The antibody Fv covered a strand-rich face of a KTSC domain-containing protein from Rhizobiaceae, together with the tail at the end of the target chain.

Target sequence: MQAELNSSLFDAAAYDESAERLRLFMKNGQIREFETVPVQVFQQLAGSRSPGQYYIENIRSKFPMFG

Starting Fv: VH: QVQLPESGPRLVKPSETLSLTCSVSGESISSGYSSWTWIRQHPGKGLEWIGNINYSGRTKYSPSLKTRLTISIDTSKNQFYLRLNSATAADTAVYYCARIKQNDGDSGSSYPAMDVWGQGTTVTVSS VL: DIVMTQSPLSLPVTPGEPASISCRSSQSPPSKYESRLLDWYLQKPGQSPQLLIYLLSNRFSGVPDRFSGSGSGTYFTLKISRVEAEDVGVYYCMQSWKRPYTFGQGTKVEIK

In silico complex, binder last:
């Protein structure tokens, strides 16, 4: 699953449901990967009016990083 | 400057366990959101990804090796390890450890490009 | 597994010539953003591999600007605008959008 994000931080998000993996494609060229992310979190990020704020509040420090 | 020397026996008999150590210097192995990788290079076949271990001890293994493979970390020694059970001649290779390049910022989430490599250690599996 | 196929496997060059190495994936990346998860490594004679290009087109620290990477879909290219003697070695692409991460079989660049 994937979504384009209307955000000053992100271009897009990609989610692999079987792996529970979230990839965030940053406008600065970085990629952030998180694991054990419920599909509901991806759906809420993708549907958010402010994806950058949603990320800061609900993702950044809440999920283990993918390694 | 981060260095990743590999060490372990150079000769392993068939059916025995191949065991290698990567000693990390110049950085704490658990600093930030670091991830660490084993790669091997077969004679004439190029590079093969073996698996990763991250700062929290979470591992990801190549499916072709996973039934024989254990990667582990010891933060007190600043080392991570490769164990490959039931060695065969097909496991003969140069083994490298490597650091996965970290992003800047609060998450430190990994992008699986390997920016620092060890010097490599040759392991021969032979009777 | 995604098979990465490099071409050519052997590339003799004269210093000052351009060089081009291709890498083709057996499967498409799931998105245009994930097509950027393609790196290039150089293994100079007697050395460990070293990162050359990451995220499709970014030169790693210390890599000269004569190296450039590009690509989309299943087709990826490394270009050297003017080959120098220090550029000899084996070049590998690696995809990282799907585990297991897989390398191309390598392209040996050598002075003819």

Binder residues carry the prefix H: (heavy) or L: (light), target residues carry none, and numbering is sequential along each chain. At the start, CDR-H1 and CDR-H2 held the Met65–Gly67 tail, CDR-H3 lay along the Gln30–Arg32 strand, and the light chain covered Arg23, Phe25 and Ile31. All structures and changes in binding described here were computed, and none was measured in a laboratory.

## Trial 1

When it came to H:p.Asn103Leu/L:p.Ser31Asn, predicted binding got much worse than in the starting design. H:Asn103 in CDR-H3 had rested against Gln30, while L:Ser31 in CDR-L1 only grazed Gln2. The variant could not be placed reliably on the target, so the cause remained unclear.

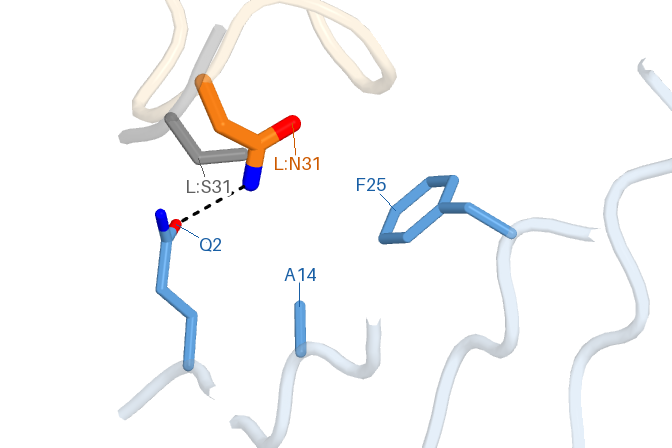
L:p.Ser31Asn near Gln2, Ala14 and Phe25, with the old side chain gray, the new one orange and target residues blue. Here and below, any dashes link polar atoms that lie close in one sampled model; the description keeps to bonds found in a majority of the models.

## Trial 2

The predicted outcome of H:p.Ser109Asp/L:p.Lys98Glu was an improvement. H:Asp109 hydrogen-bonded to Gln30, where the serine had bonded to the Ile31 backbone. In CDR-L3, L:Glu98 came just within reach of Arg23, plausibly a more welcome neighbor for it than lysine. H:Ser35 and H:Ile100 also gained contacts with the tail. Both mutations were carried forward as the current lead.

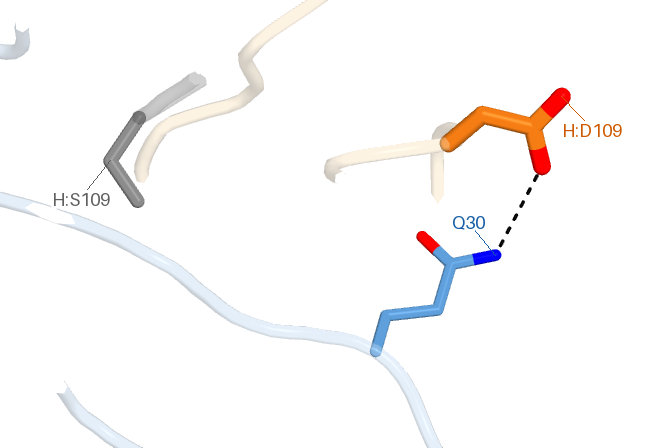
H:p.Ser109Asp beside Gln30.

## Trial 3

The H:p.Arg58Leu/H:p.Asp109Ser variant, set against the current lead, was predicted to bind about equally well. In CDR-H2, leucine kept the arginine's contact with Phe66 and traded Pro64 for Glu35. The restored serine lost the Gln30 hydrogen bond. Either that bond mattered little or leucine compensated, and the lead was retained.

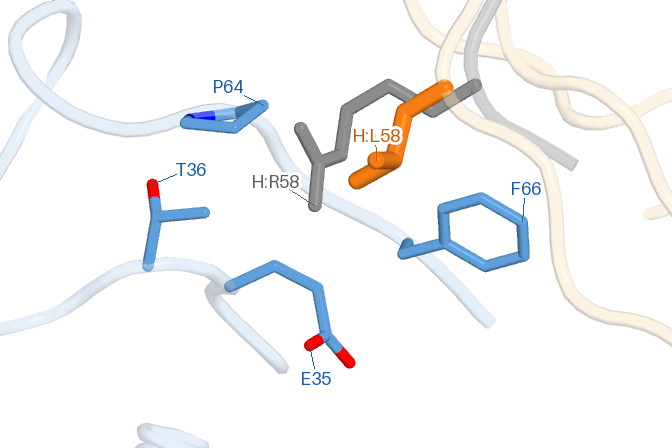
H:p.Arg58Leu among Glu35, Pro64 and Phe66.

## Trial 4

What H:p.Tyr33Arg/L:p.Tyr101Asp did to predicted binding was reduce it sharply. H:Tyr33 had lain against Met65, and L:Tyr101 had both touched Gly67 and bonded to its backbone. Neither replacement kept a stable contact, and other backbone bonds to the tail disappeared. Charged groups probably substituted poorly for the rings flanking this largely nonpolar segment.

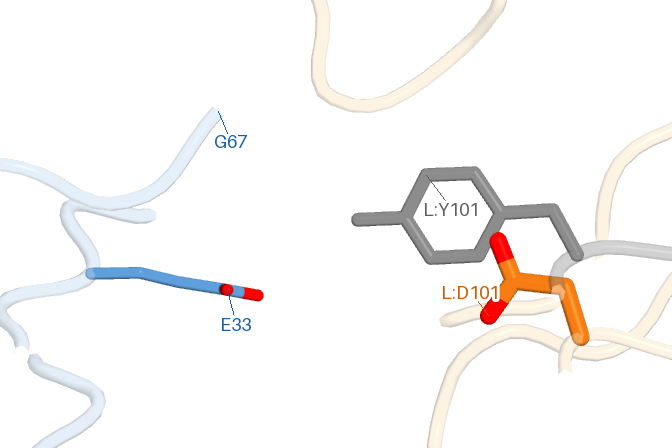
L:p.Tyr101Asp with Glu33 and Gly67.

## Trial 5

Checked in silico, H:p.Ile53Tyr/H:p.Ser56Ile looked like a major downgrade. H:Ile56 pressed against Pro64, which serine had only brushed, but H:Tyr53 lost the isoleucine's marginal contact with Phe66. H:Tyr33 and H:Ser35 also lost contacts with the tail, suggesting that extra bulk in CDR-H2 had disturbed its seating.

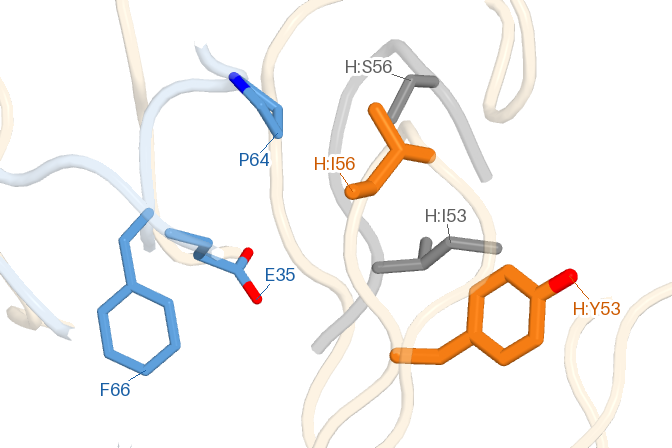
H:p.Ile53Tyr/H:p.Ser56Ile near Glu35, Pro64 and Phe66.

## Trial 6

With H:p.Tyr33Trp/H:p.Ser35Asp, the modelled complex weakened greatly. These CDR-H1 positions had met Met65, Phe66 and the Gly67 backbone, and the variant yielded no trustworthy binding geometry. A larger ring may have crowded the tail, or aspartate may have placed a charge where only a small, neutral group fitted.

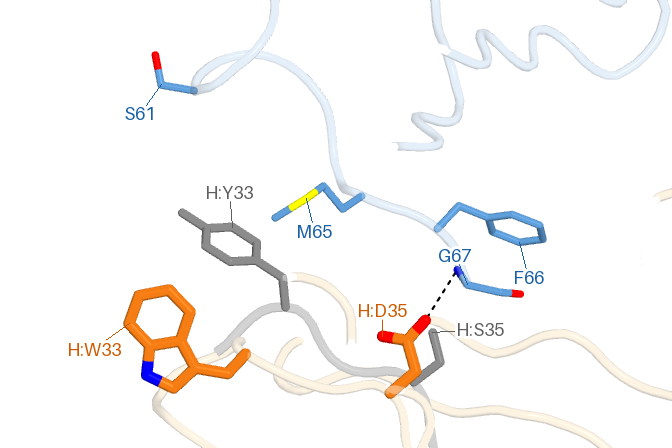
H:p.Tyr33Trp/H:p.Ser35Asp near Met65, Phe66 and Gly67.

## Trial 7

As for H:p.Ile100Phe/L:p.Leu37Trp, predicted binding got much worse. H:Phe100 still touched Gly67, whereas L:Trp37 kept the leucine's contact with Ile31 but lost Arg23. CDR-H3 also lost backbone bonds to Glu33 and Ser61. The rings reached no new partners and may simply have pushed the surfaces apart.

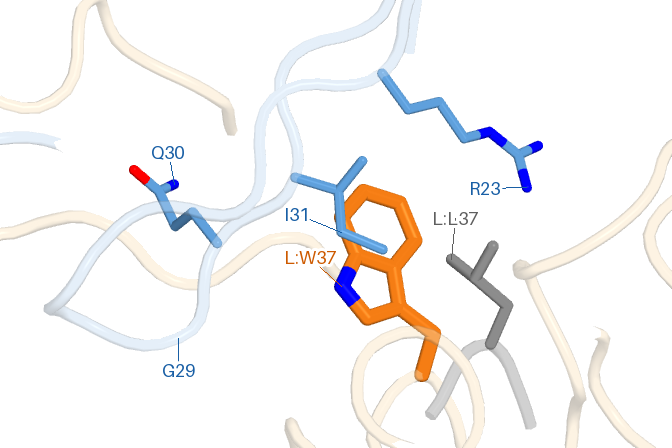
L:p.Leu37Trp near Arg23 and Ile31.

## Trial 8

The computed outcome of H:p.Asn54Ile/H:p.Asp104Phe was a loss. H:Ile54 stayed against Phe66 but could not make the asparagine's bond to the Met65 backbone. H:Phe104 kept Met65 while giving up the aspartate's contact with Arg60 and its bond to the Ser61 backbone. A phenyl ring seemed ill suited to that polar loop, although its effect was not isolated.

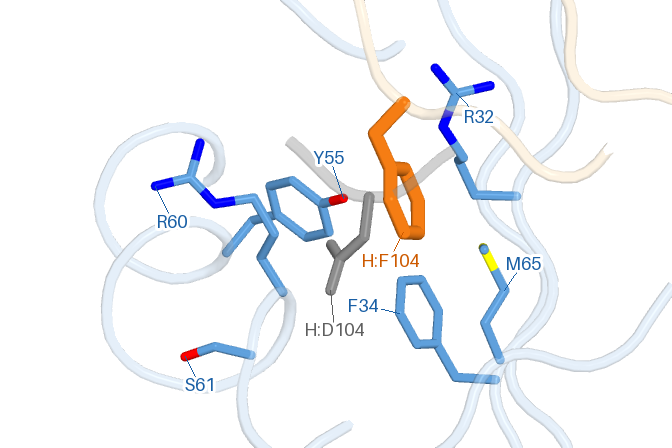
H:p.Asp104Phe near Arg60, Ser61 and Met65.

## Trial 9

The H:p.Ser110Leu/L:p.Glu34Leu variant was predicted to be a far weaker binder than the current lead. H:Ser110 had hydrogen-bonded along Gln30 and Ile31, and L:Glu34 had formed salt bridges with Arg21 and Arg23. Leucine offers neither a hydroxyl nor a charge, and no dependable pose emerged to show which loss mattered more.

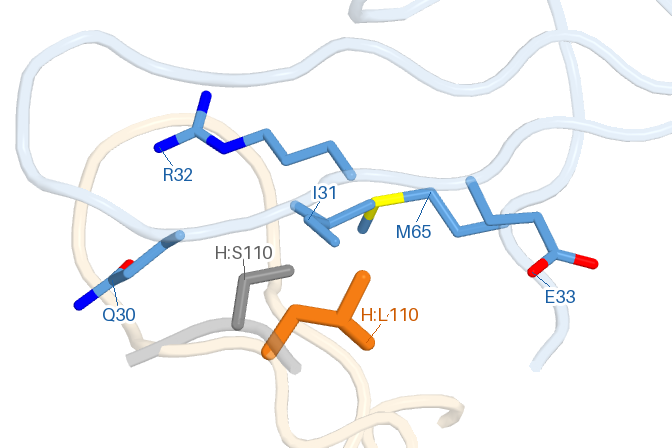
H:p.Ser110Leu alongside Gln30, Ile31 and Arg32.

## Trial 10

What H:p.Tyr111Asn/L:p.Arg36Trp did to modelled binding was cut it steeply. Both original residues had only skimmed the target. H:Asn111 gained a hydrogen bond to Gln30 and L:Trp36 settled against Phe25, while H:Gln102 lost its bond to the Glu33 backbone. These contacts did not explain so large a drop.

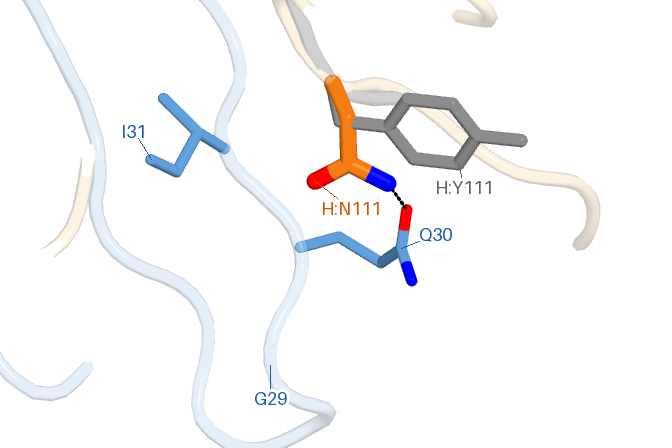
H:p.Tyr111Asn near Gly29, Gln30 and Ile31.

## Trial 11

Checked in silico, H:p.Asp106Gln/H:p.Pro112Met looked like an upgrade. In CDR-H3, the aspartate had by then only grazed Arg32, and the proline only Gly67. H:Gln106 reached Leu9 and Ile56, H:Met112 lay against Glu33 and Gly67, and the H:Gly108 backbone bonded to Arg32. Longer, uncharged side chains apparently filled unused space, and the pair joined the current lead.

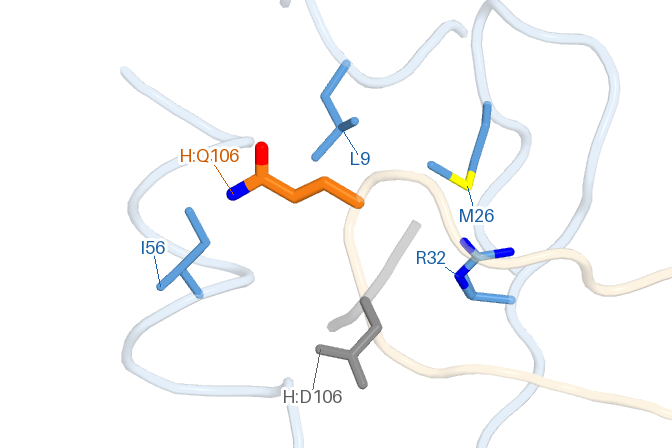
H:p.Asp106Gln among Leu9, Met26, Arg32 and Ile56.

## Trial 12

Owing to H:p.Asp109Thr/L:p.Leu37Phe, the predicted complex weakened severely. Threonine lost the Gln30 hydrogen bond, phenylalanine kept the leucine's contacts with Arg23 and Ile31, and heavy-chain bonds to the tail shifted. Since losing the Gln30 bond had been tolerated in trial 3, suspicion fell on a second aromatic replacement of L:Leu37.

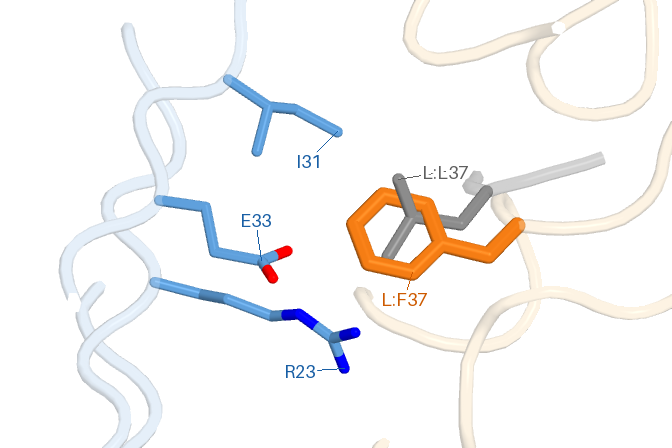
L:p.Leu37Phe near Arg23, Ile31 and Glu33.

## Trial 13

When it came to H:p.Asp109Ser/H:p.Ser110Leu, predicted binding got worse. H:Ser109 made no lasting contact, and H:Leu110 merely leaned on Gln30 and Arg32, to which the old serine had hydrogen-bonded. This strand seemed to prefer polar partners. The pose survived here, hinting that L:p.Glu34Leu had contributed to the larger loss in trial 9.

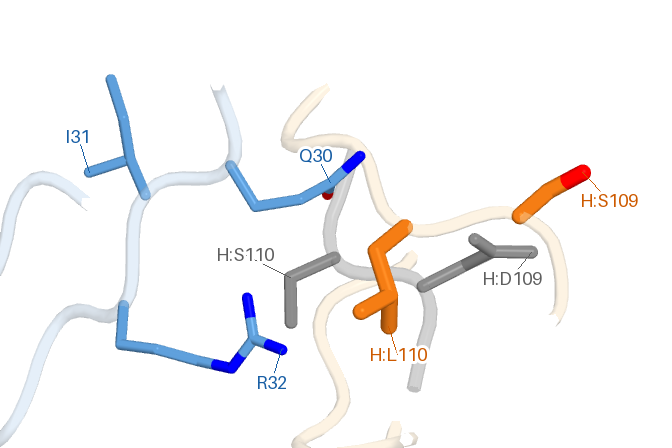
H:p.Asp109Ser/H:p.Ser110Leu along Gln30, Ile31 and Arg32.

## Trial 14

The modelled outcome of H:p.Gly32Arg/H:p.Met114Leu was an improvement. From CDR-H1, where glycine had made no stable contact, arginine reached Ser61 and bonded to the Phe63 backbone. H:Tyr55 lost its hold on Met65, and H:Arg58 on Pro64. H:Leu114, like the methionine, stayed clear of the target, so arginine was the likelier contributor, though an indirect effect remained possible. Both mutations were carried forward.

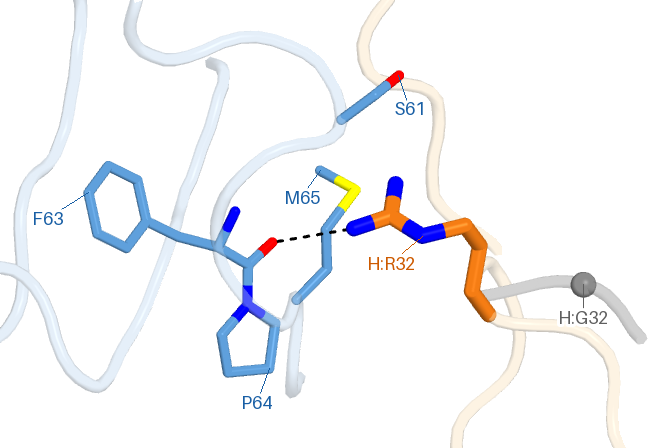
H:p.Gly32Arg beside Ser61, Phe63 and Pro64.

## Trial 15

The H:p.Asn54Phe/L:p.Tyr101Lys variant was predicted to be roughly equivalent to the current lead, which was retained. H:Phe54 kept Phe66 without the bond to Met65, L:Lys101 only brushed Gly67, and H:Ser35 lost its tail contacts. The contacts did not explain this tolerance. It did suggest that neither original residue was essential, pointing toward H:p.Asp104Phe in trial 8 and toward H:p.Tyr33Arg or the acidic L:Asp101 in trial 4.

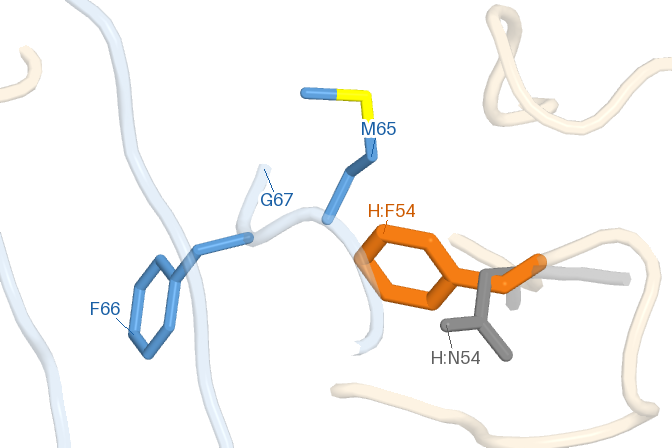
H:p.Asn54Phe near Met65, Phe66 and Gly67.

## Trial 16

What H:p.Gln106Asp/L:p.Glu34Ala did to computed binding was reduce it. The shorter aspartate lost Ile56 and scarcely reached Leu9, while alanine kept Phe25 but gave up the Arg23 salt bridge. H:Asp104 also lost its bonds to Arg60. Reduced reach and lost charge pairing could each have contributed.

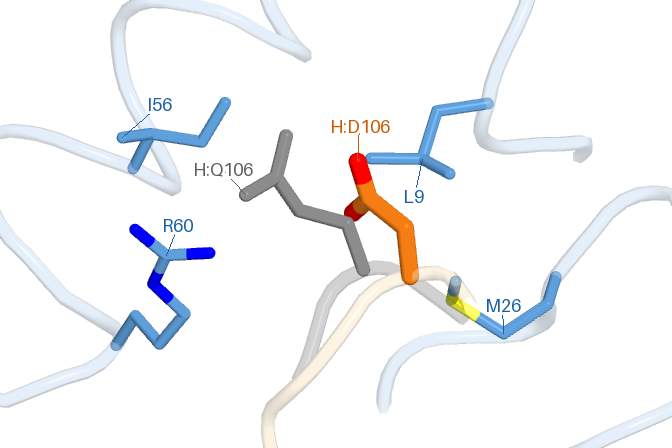
H:p.Gln106Asp near Leu9, Ile56 and Arg60.

## What the predictions favored

The best design came from trial 14 and was predicted to bind far better than the start, with a confidently modelled interface. It carried H:p.Gly32Arg/H:p.Asp106Gln/H:p.Ser109Asp/H:p.Pro112Met/H:p.Met114Leu/L:p.Lys98Glu.

Final Fv: VH: QVQLPESGPRLVKPSETLSLTCSVSGESISSRYSSWTWIRQHPGKGLEWIGNINYSGRTKYSPSLKTRLTISIDTSKNQFYLRLNSATAADTAVYYCARIKQNDGQSGDSYMALDVWGQGTTVTVSS VL: DIVMTQSPLSLPVTPGEPASISCRSSQSPPSKYESRLLDWYLQKPGQSPQLLIYLLSNRFSGVPDRFSGSGSGTYFTLKISRVEAEDVGVYYCMQSWERPYTFGQGTKVEIK

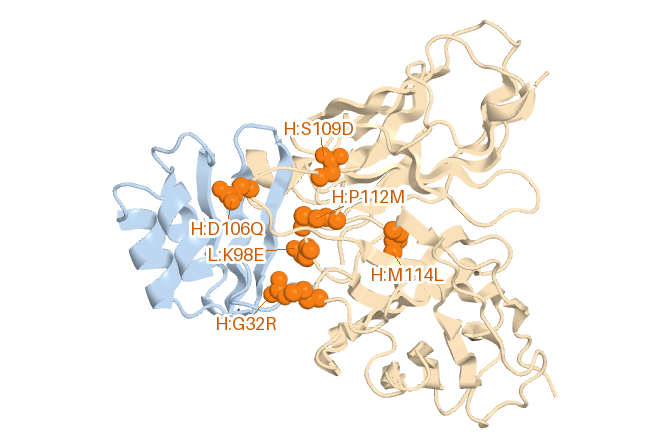
The final complex, with the target pale blue, the binder pale orange and side chains differing from the start shown as orange spheres.

Because mutations came in pairs, individual preferences remained inferences. The predictions favored acidic side chains opposite the target's arginines, with L:Glu34 at Arg23 and H:Asp104 at Arg60. Basic H:Arg58, H:Lys60 and L:Arg99 surrounded Glu35, although H:Arg58 appeared replaceable. Along Gln30–Arg32, CDR-H3 bonded largely through its own backbone, and a small polar residue at H:110 was preferred.

Gains accompanied long, flexible side chains reaching underused surface: H:Gln106 toward Leu9 and Ile56, H:Met112 toward Ile31 and Glu33, and H:Arg32 toward Ser61 and Phe63. The Met65–Gly67 tail was best served by keeping H:Tyr33, small H:Ser35 and aliphatic H:Ile100, with more latitude at H:54 and L:101. On the light-chain side, L:Tyr33 covered Phe25 and L:Leu37 fitted against Arg23 and Ile31.

The predictions argued against aromatic bulk at L:37, crowding or acidic groups around the tail, and nonpolar replacements for the acids that paired with the target's arginines.